# Nanobody design against tubulin-specific chaperone A

The target is tubulin-specific chaperone A from Lepeophtheirus salmonis.

Target sequence: MDQKIKKLKIQTGVVKRLGKEKLSYRKEADMQKAKVEKMKADGRDECEVKKMNECMQESLMMIPDCHRRLENAIPELKAILNEFNSEEYNGNGDVLAAKKALEDSEEHLKAQ

Starting nanobody, numbered sequentially along the chain: EVQLVESGGGLVQAGGSLRLSCVASGITDSIYNMAWYRQPPGNERDWVATIRGRMLRYADSVKGRFTVSRDNAKNTLYLQMNSLEPEDTATYYCWDKIFEIWGQGTLVTVSS

A model of the two together, with the target as the first chain:
């Protein structure tokens, strides 16, 4: 009971976190891009603009990293979830959360 | 269920040091987007520091005195606080941006 469910919960968390992290870095990169453009328009110091641009580039680099780690984590969650395919687990909260995480992760992978 | 548990708070003399810990239970193998906040008595919660991937950012009031670090193997975020001043007295909270959850806080009291 506890060992199977614990494994499911942990891998569900891994998939959820990686998807949310990918989304978070995209949002931050977009915000940082807008801030760089505003700083340039406001005539801010070149060193300050360069620092913000470096933050933006680091955020952009993390997106493909999260994508690859998410791609690797999904098959493992699917394999674990297959151990819960009997009707007795229909409506189980952890199983439902895992299915939701997989659905969300497919959308996260499609996002460019 | 994901939980954040802070520890390491206490009473310290001005000029002293403390290291706070935030253990992230139920999260996987990485701590990529977390922050420390503090709430001085009778005031609002203030941002202290953020760790995001490899980037560390600090509030101006703590730069040079506080250091954030992480131990991914232990799922623990640390806040090393040096050269403490009475105005650093506050309840310190860790916050996970990805799951948008707070810890329960740990009280730091700096006496003059």
């Amino acid at each position: 009971m506890d060992q199977k469910i614990k494994k499911l919960k942990i891998q569900t968390g891994v998939v959820k976190r990686l998807g949310k992290e990918k989304l978070s870095y995209r949002k931050e990169a977009d915000m940082q891009k807008a801030k760089v453009e505003k700083m340039k328009a406001d005539g801010r110091d070149e060193c300050e603009v360069k620092k913000m641009n470096e933050c933006m580039q680091e955020s952009l680099m993390m997106i493909p990293d999260c994508h690859r780690r998410l791609e690797n984590a999904i098959p493992e969650l699917k394999a674990i979830l297959n151990e819960f395919n009997s009707e007795e687990y229909n409506g189980n909260g952890d199983v439902l959360a895992a299915k939701k995480a997989l659905e969300d992760s497919e959308e996260h992978l499609k996002a460019q | 269920e994901v939980q954040l548990v802070e520890s390491g708070g206490g009473l310290v003399q001005a000029g002293g040091s403390l290291r706070l810990s935030c253990v992230a239970s139920g999260i996987t193998d990485s701590i990529y987007n977390m922050a420390w906040y503090r709430q001085p008595p009778g005031n609002e919660r203030d941002w202290v520091a953020t760790i995001r991937g490899r980037m560390l950012r600090y509030a101006d009031s703590v730069k040079g005195r506080f250091t954030v670090s992480r131990d991914n193997a232990k799922n623990t975020l640390y806040l090393q606080m040096n050269s403490l001043e009475p105005e650093d007295t506050a309840t310190y909270y860790c916050w996970d941006k990805i799951f948008e959850i707070w810890g329960q806080g740990t009280l730091v009291t700096v006496s003059s």

All structures and binding outcomes here are computational estimates, and none has been measured.

Mutant 1. The model says N33L/F99V weakens the interface with the target. In the starting design, N33 in CDR1 hydrogen-bonds to target E28, and F99 in CDR3 rests against target K16 and R17. Leucine cannot make that side-chain bond, and valine offers less surface than phenylalanine. The mutant has no reliable pose, so either loss could be responsible. The starting design remains the current lead.

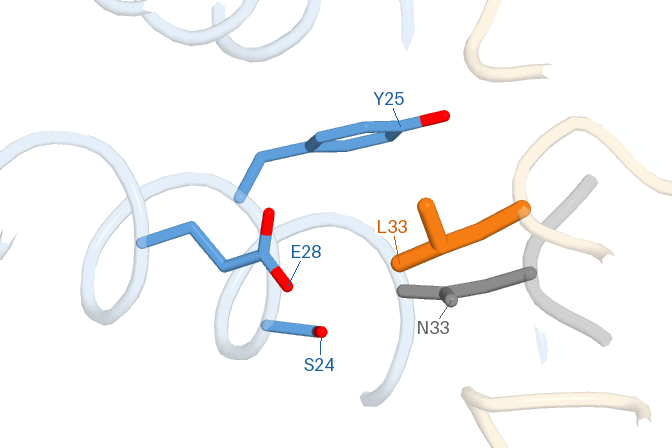
N33L near target S24, Y25 and E28, with the old side chain in gray, the new one in orange and target residues in blue. These views use one predicted model apiece and draw its polar contacts as dashes; the discussion ignores those that don't recur across predictions.

Mutant 2. If I27Y/Y32I is introduced, the predicted verdict for binding is impairment. Both positions are in CDR1, where I27 lies against target R17 and Y32 against target E21 and R69. The pair puts a bulky ring at the first site and removes one from the second. Either could spoil the fit, but the model cannot place the mutant with confidence, and neither substitution is kept.

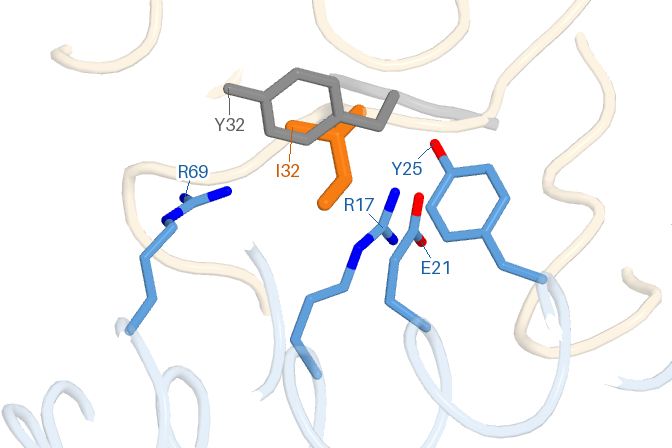
Y32I with target R17, E21, Y25 and R69.

Mutant 3. I98F is evaluated for its effect on binding, and the computed call is unfavorable. I98 in CDR3 nestles among target R17, K20 and E21, whose side chains offer nonpolar stems beneath their charged tips. No dependable pose emerges with phenylalanine. Since this substitution stands alone, it suggests that the site suits a compact, branched side chain better than a broad ring. Isoleucine stays.

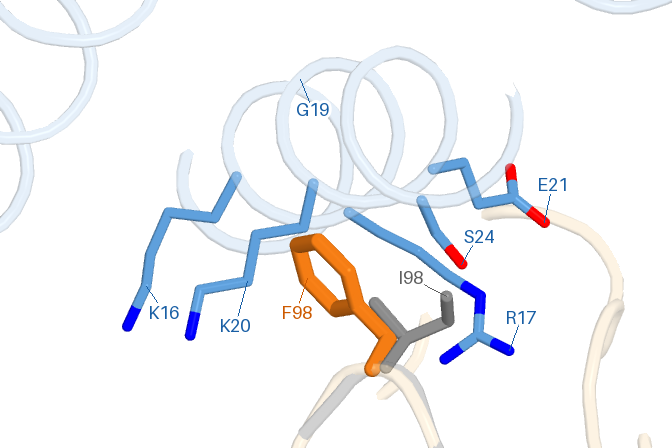
I98F among target K16, R17, K20, E21 and S24.

Mutant 4. The predicted affinity conferred by I27W/D96W trails that of the current lead. Both original residues meet target R17, I27 by packing and D96, in CDR3, through a salt bridge. The tryptophans remove the arginine's charge partner and may crowd its surroundings. The placement of the mutant is uncertain, and the pair is dropped.

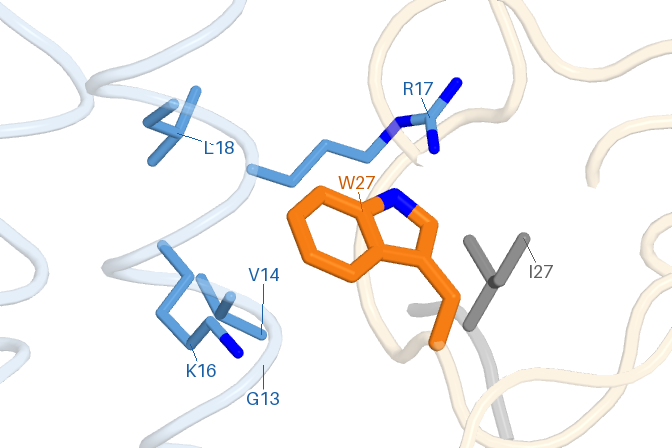
I27W with target G13, V14, K16, R17 and L18.

Mutant 5. With the current lead as the baseline, T28V/D96W lowers predicted affinity. Binder T28 in CDR1 touches target V14, and valine keeps roughly the same shape without the hydroxyl. D96W again removes the salt bridge to target R17, which makes it the likelier cause, though it is not tested alone. The model finds no convincing pose, and the lead is unchanged.

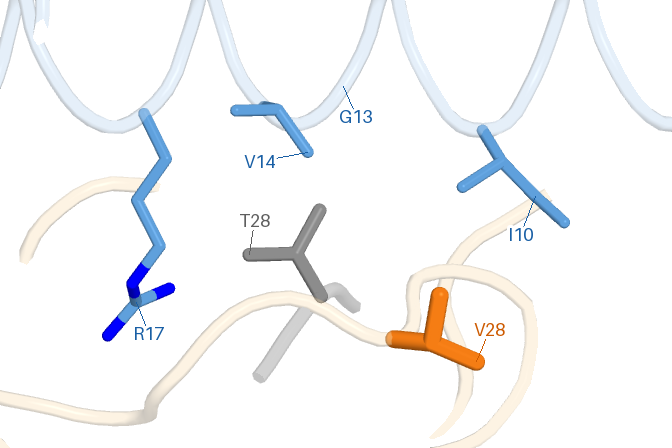
T28V beside target I10, G13, V14 and R17.

Mutant 6. According to the model, N33H/I98F weakens the interface. Histidine is polar but larger than N33, and may not reproduce its hydrogen bond to target E28. Phenylalanine again disturbs the spot where I98 meets target R17, K20 and E21. The pose is unresolved, and because I98F is unfavorable by itself, little can be said about histidine. Neither is retained.

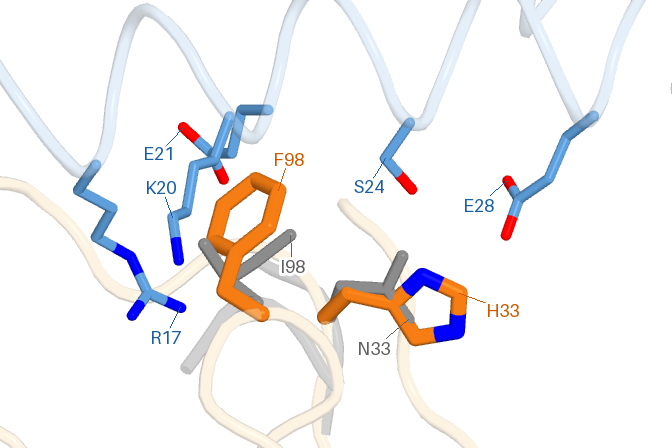
N33H/I98F with target R17, K20, E21, S24 and E28.

Mutant 7. Introducing S30A/K97R is expected to improve binding. K97 in CDR3 only grazes target S24 and E28, whereas arginine, with its broad charged tip, forms a salt bridge to E28. In CDR1, S30 brushes target R17 and R69, and alanine brushes only R17. Elsewhere, binder N33 gains hydrogen bonds to target E21 and Y25. Binder T28 loses target V14, Y32 loses target R69, and R52 loses its hydrogen bond to target S59. The new bridge may help, but with so much rearranged the credit belongs to the pair, which becomes the current lead.

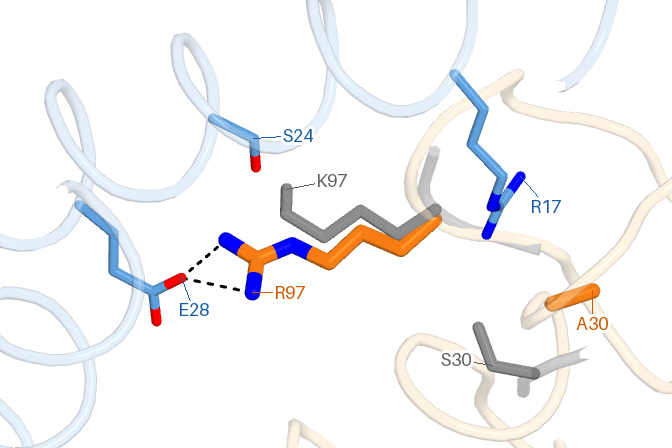
S30A/K97R with target R17, S24 and E28.

Mutant 8. D29Y/D96N is assessed for binding, and the prediction is strongly unfavorable. In the current lead, D29 in CDR1 forms a salt bridge with target R69, and D96 forms one with target R17. Both substitutions remove a negative charge, even though asparagine preserves the size of aspartate. No reliable pose remains, which suggests that at least one of these arginines needs an acidic partner. Both aspartates stay.

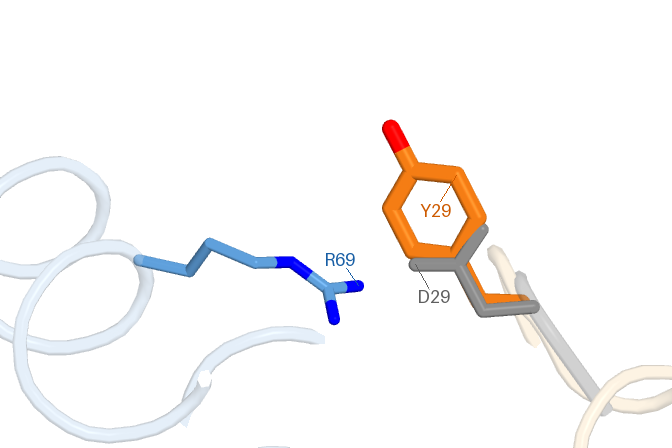
D29Y beside target R69.

Mutant 9. The modelled affinity of I98F/F99L falls below that of the current lead. These CDR3 neighbors both lie against target R17 and K20, with I98 also reaching target E21. The mutant effectively shifts the aromatic ring back one position and cannot be placed confidently. I98F may account for this alone, leaving the effect of leucine open. The pair is dropped.

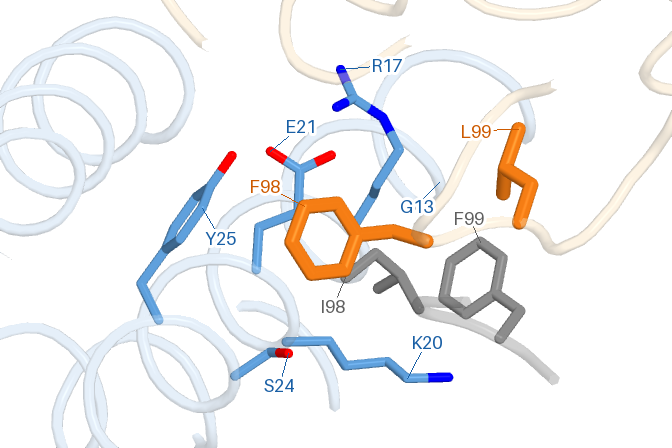
I98F/F99L with target R17, K20, E21, S24 and Y25.

Mutant 10. Relative to the current lead, R57Q raises predicted affinity. Neither arginine nor glutamine at this CDR2 position holds a steady contact with the target, so direct contacts do not explain the gain. Nearby, binder R52 gains hydrogen bonds to target S59 and the backbone of target C55, while binder M55 settles against C55. Removing a long, charged side chain may let the loop seat better. R57Q is carried forward.

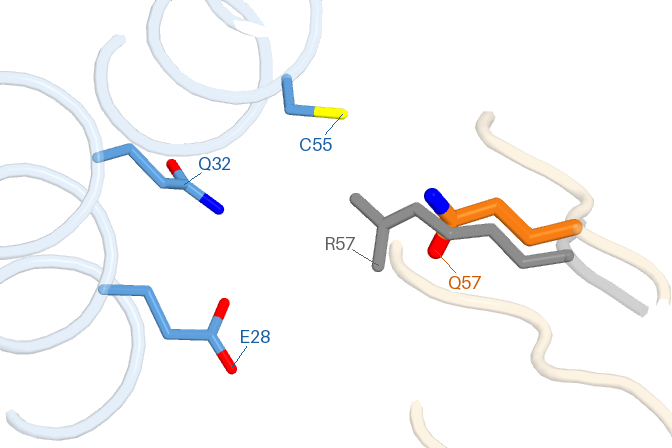
R57Q with target E28, Q32 and C55.

Mutant 11. The model says A30W/F99L strengthens the interface. A30 makes only glancing contact with target R17, whereas tryptophan packs against it and the backbone at position 30 hydrogen-bonds to it. Leucine at 99 keeps the R17 contact of phenylalanine but gives up target K20. Binder I27, Y32 and N33 also gain packing against target V14, R69 and Y25, respectively. A snugger CDR1 is a plausible explanation, although neither substitution is isolated. Both enter the current lead.

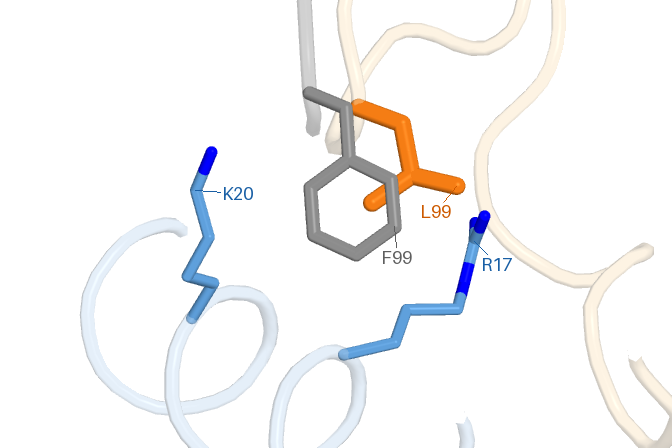
F99L beside target R17 and K20.

Mutant 12. If L99V is introduced, the expected result is impaired binding. Leucine rests against target R17, but the shorter valine only skims R17 and K20. Binder D29 and R54 also lose their salt bridges to target R69 and E58, and I98 loses a backbone hydrogen bond to target K20. Position 99 appears to need the reach of leucine or phenylalanine, which would also fit mutant 1. Leucine stays.

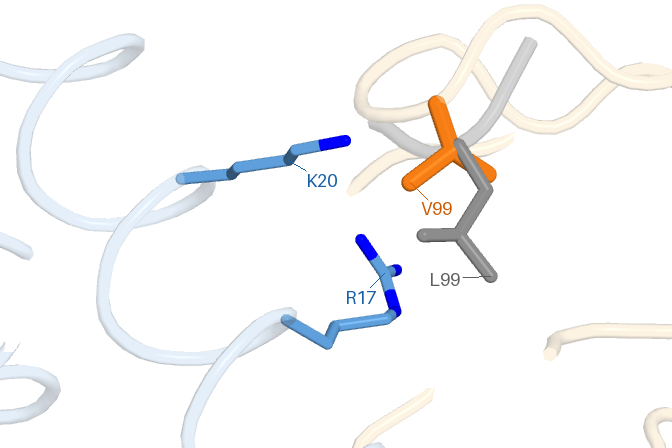
L99V beside target R17 and K20.

Mutant 13. Y32I/R97G is evaluated, and the computed call is strongly unfavorable. In the current lead, Y32 lies against target R69 and R97 bridges to target E28. The mutant removes both the ring and the charge, and glycine may make CDR3 more flexible. It has no dependable pose. Y32I also appears in mutant 2, which points toward the tyrosine without proving it responsible. Neither substitution is kept.

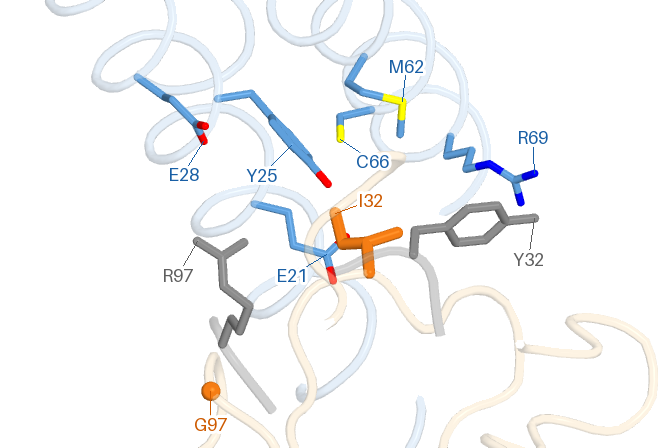
Y32I/R97G with target E21, Y25, E28, M62 and R69.

Mutant 14. The predicted affinity conferred by I31L exceeds that of the current lead. Position 31 in CDR1 has no lasting target contact with either side chain, so the contacts offer no explanation. Moving the branch point away from the backbone might ease the loop's conformation. I31L is carried forward.

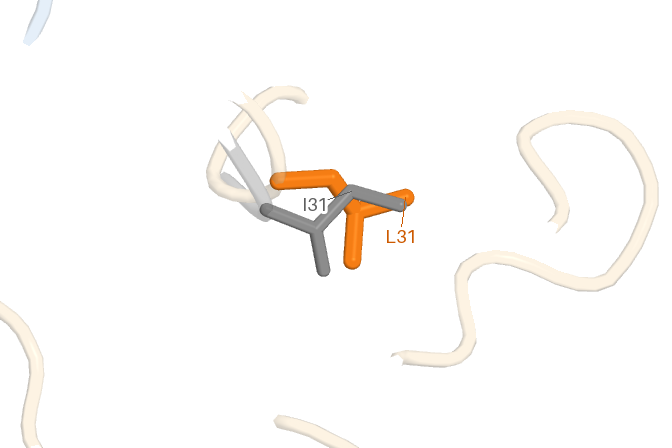
I31L, with no target residue close enough to be drawn.

Mutant 15. Against the current lead, N33W/M55Y sharply lowers predicted affinity. N33 now both hydrogen-bonds to and packs against target Y25, while the flexible M55 in CDR2 fits against target E54, C55 and E58. Large, rigid rings may be too bulky for one or both sites. The model cannot settle on a pose, and the pair is dropped.

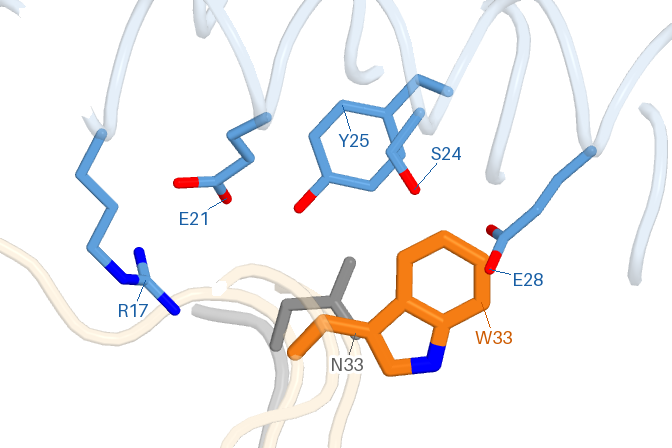
N33W among target R17, E21, S24, Y25 and E28.

Mutant 16. In the model, W30I/R97P strengthens the interface. In the current lead, W30 packs against target R17 but no longer shows its backbone hydrogen bond, and isoleucine provides both. Proline gives up the salt bridge from R97 to target E28 and makes no steady contact, so that bridge is dispensable here. Proline may stiffen CDR3 where glycine would loosen it, but neither is tested alone. Both substitutions are kept.

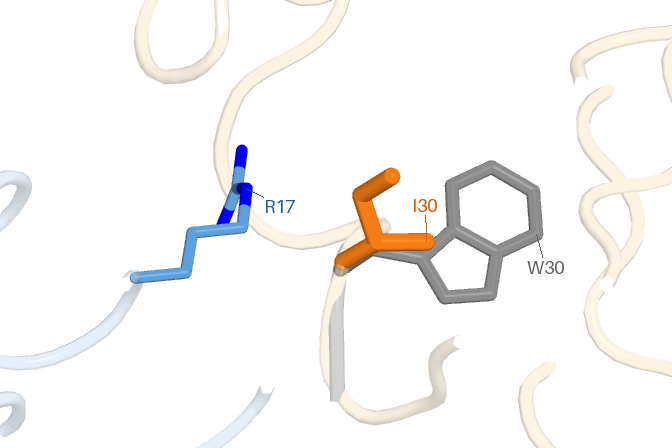
W30I beside target R17.

The best design overall is mutant 16, which carries S30I/I31L/R57Q/K97P/F99L relative to the start. Its predicted binding is far better than that of the starting nanobody, and its interface is modelled with confidence.

Final nanobody: EVQLVESGGGLVQAGGSLRLSCVASGITDILYNMAWYRQPPGNERDWVATIRGRMLQYADSVKGRFTVSRDNAKNTLYLQMNSLEPEDTATYYCWDPILEIWGQGTLVTVSS

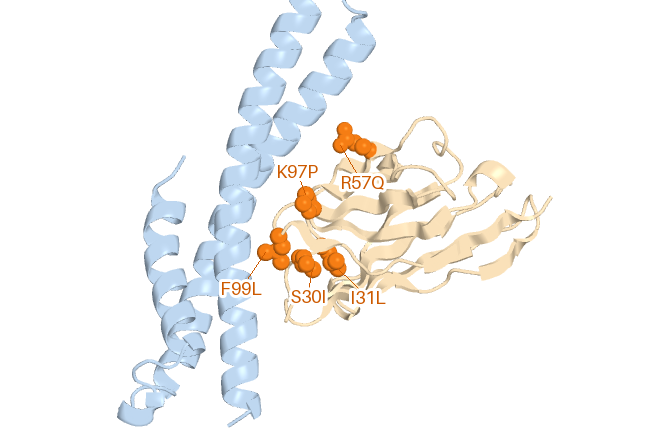
The whole final complex, with the target in pale blue, the binder in pale orange and side chains that differ from the start as orange spheres.

The predictions favor a binder that surrounds R17 on the target's helical surface. Binder D96 supplies the opposite charge, the aliphatic I27, I30, I98 and L99 pack against the arginine, and the backbone at positions 30 and 33 hydrogen-bonds to it. Target R69 takes an acid and an aromatic ring, binder D29 and Y32, while target Y25 sits against the small, polar N33. In CDR2, R52 pairs with target E28 and S59, R54 makes a backbone hydrogen bond with target E58, and the flexible M55 covers target E54, C55 and E58. Away from direct contact, the model prefers leucine at binder position 31 and glutamine at 57, and accepts proline at 97.

The clearest substitutions to avoid are phenylalanine at 98 and valine at 99, each predicted to be unfavorable alone. On the weaker evidence of paired substitutions, the predictions also favor keeping both aspartates, Y32 and N33, and avoiding large rings at 27 and 55 and glycine at 97.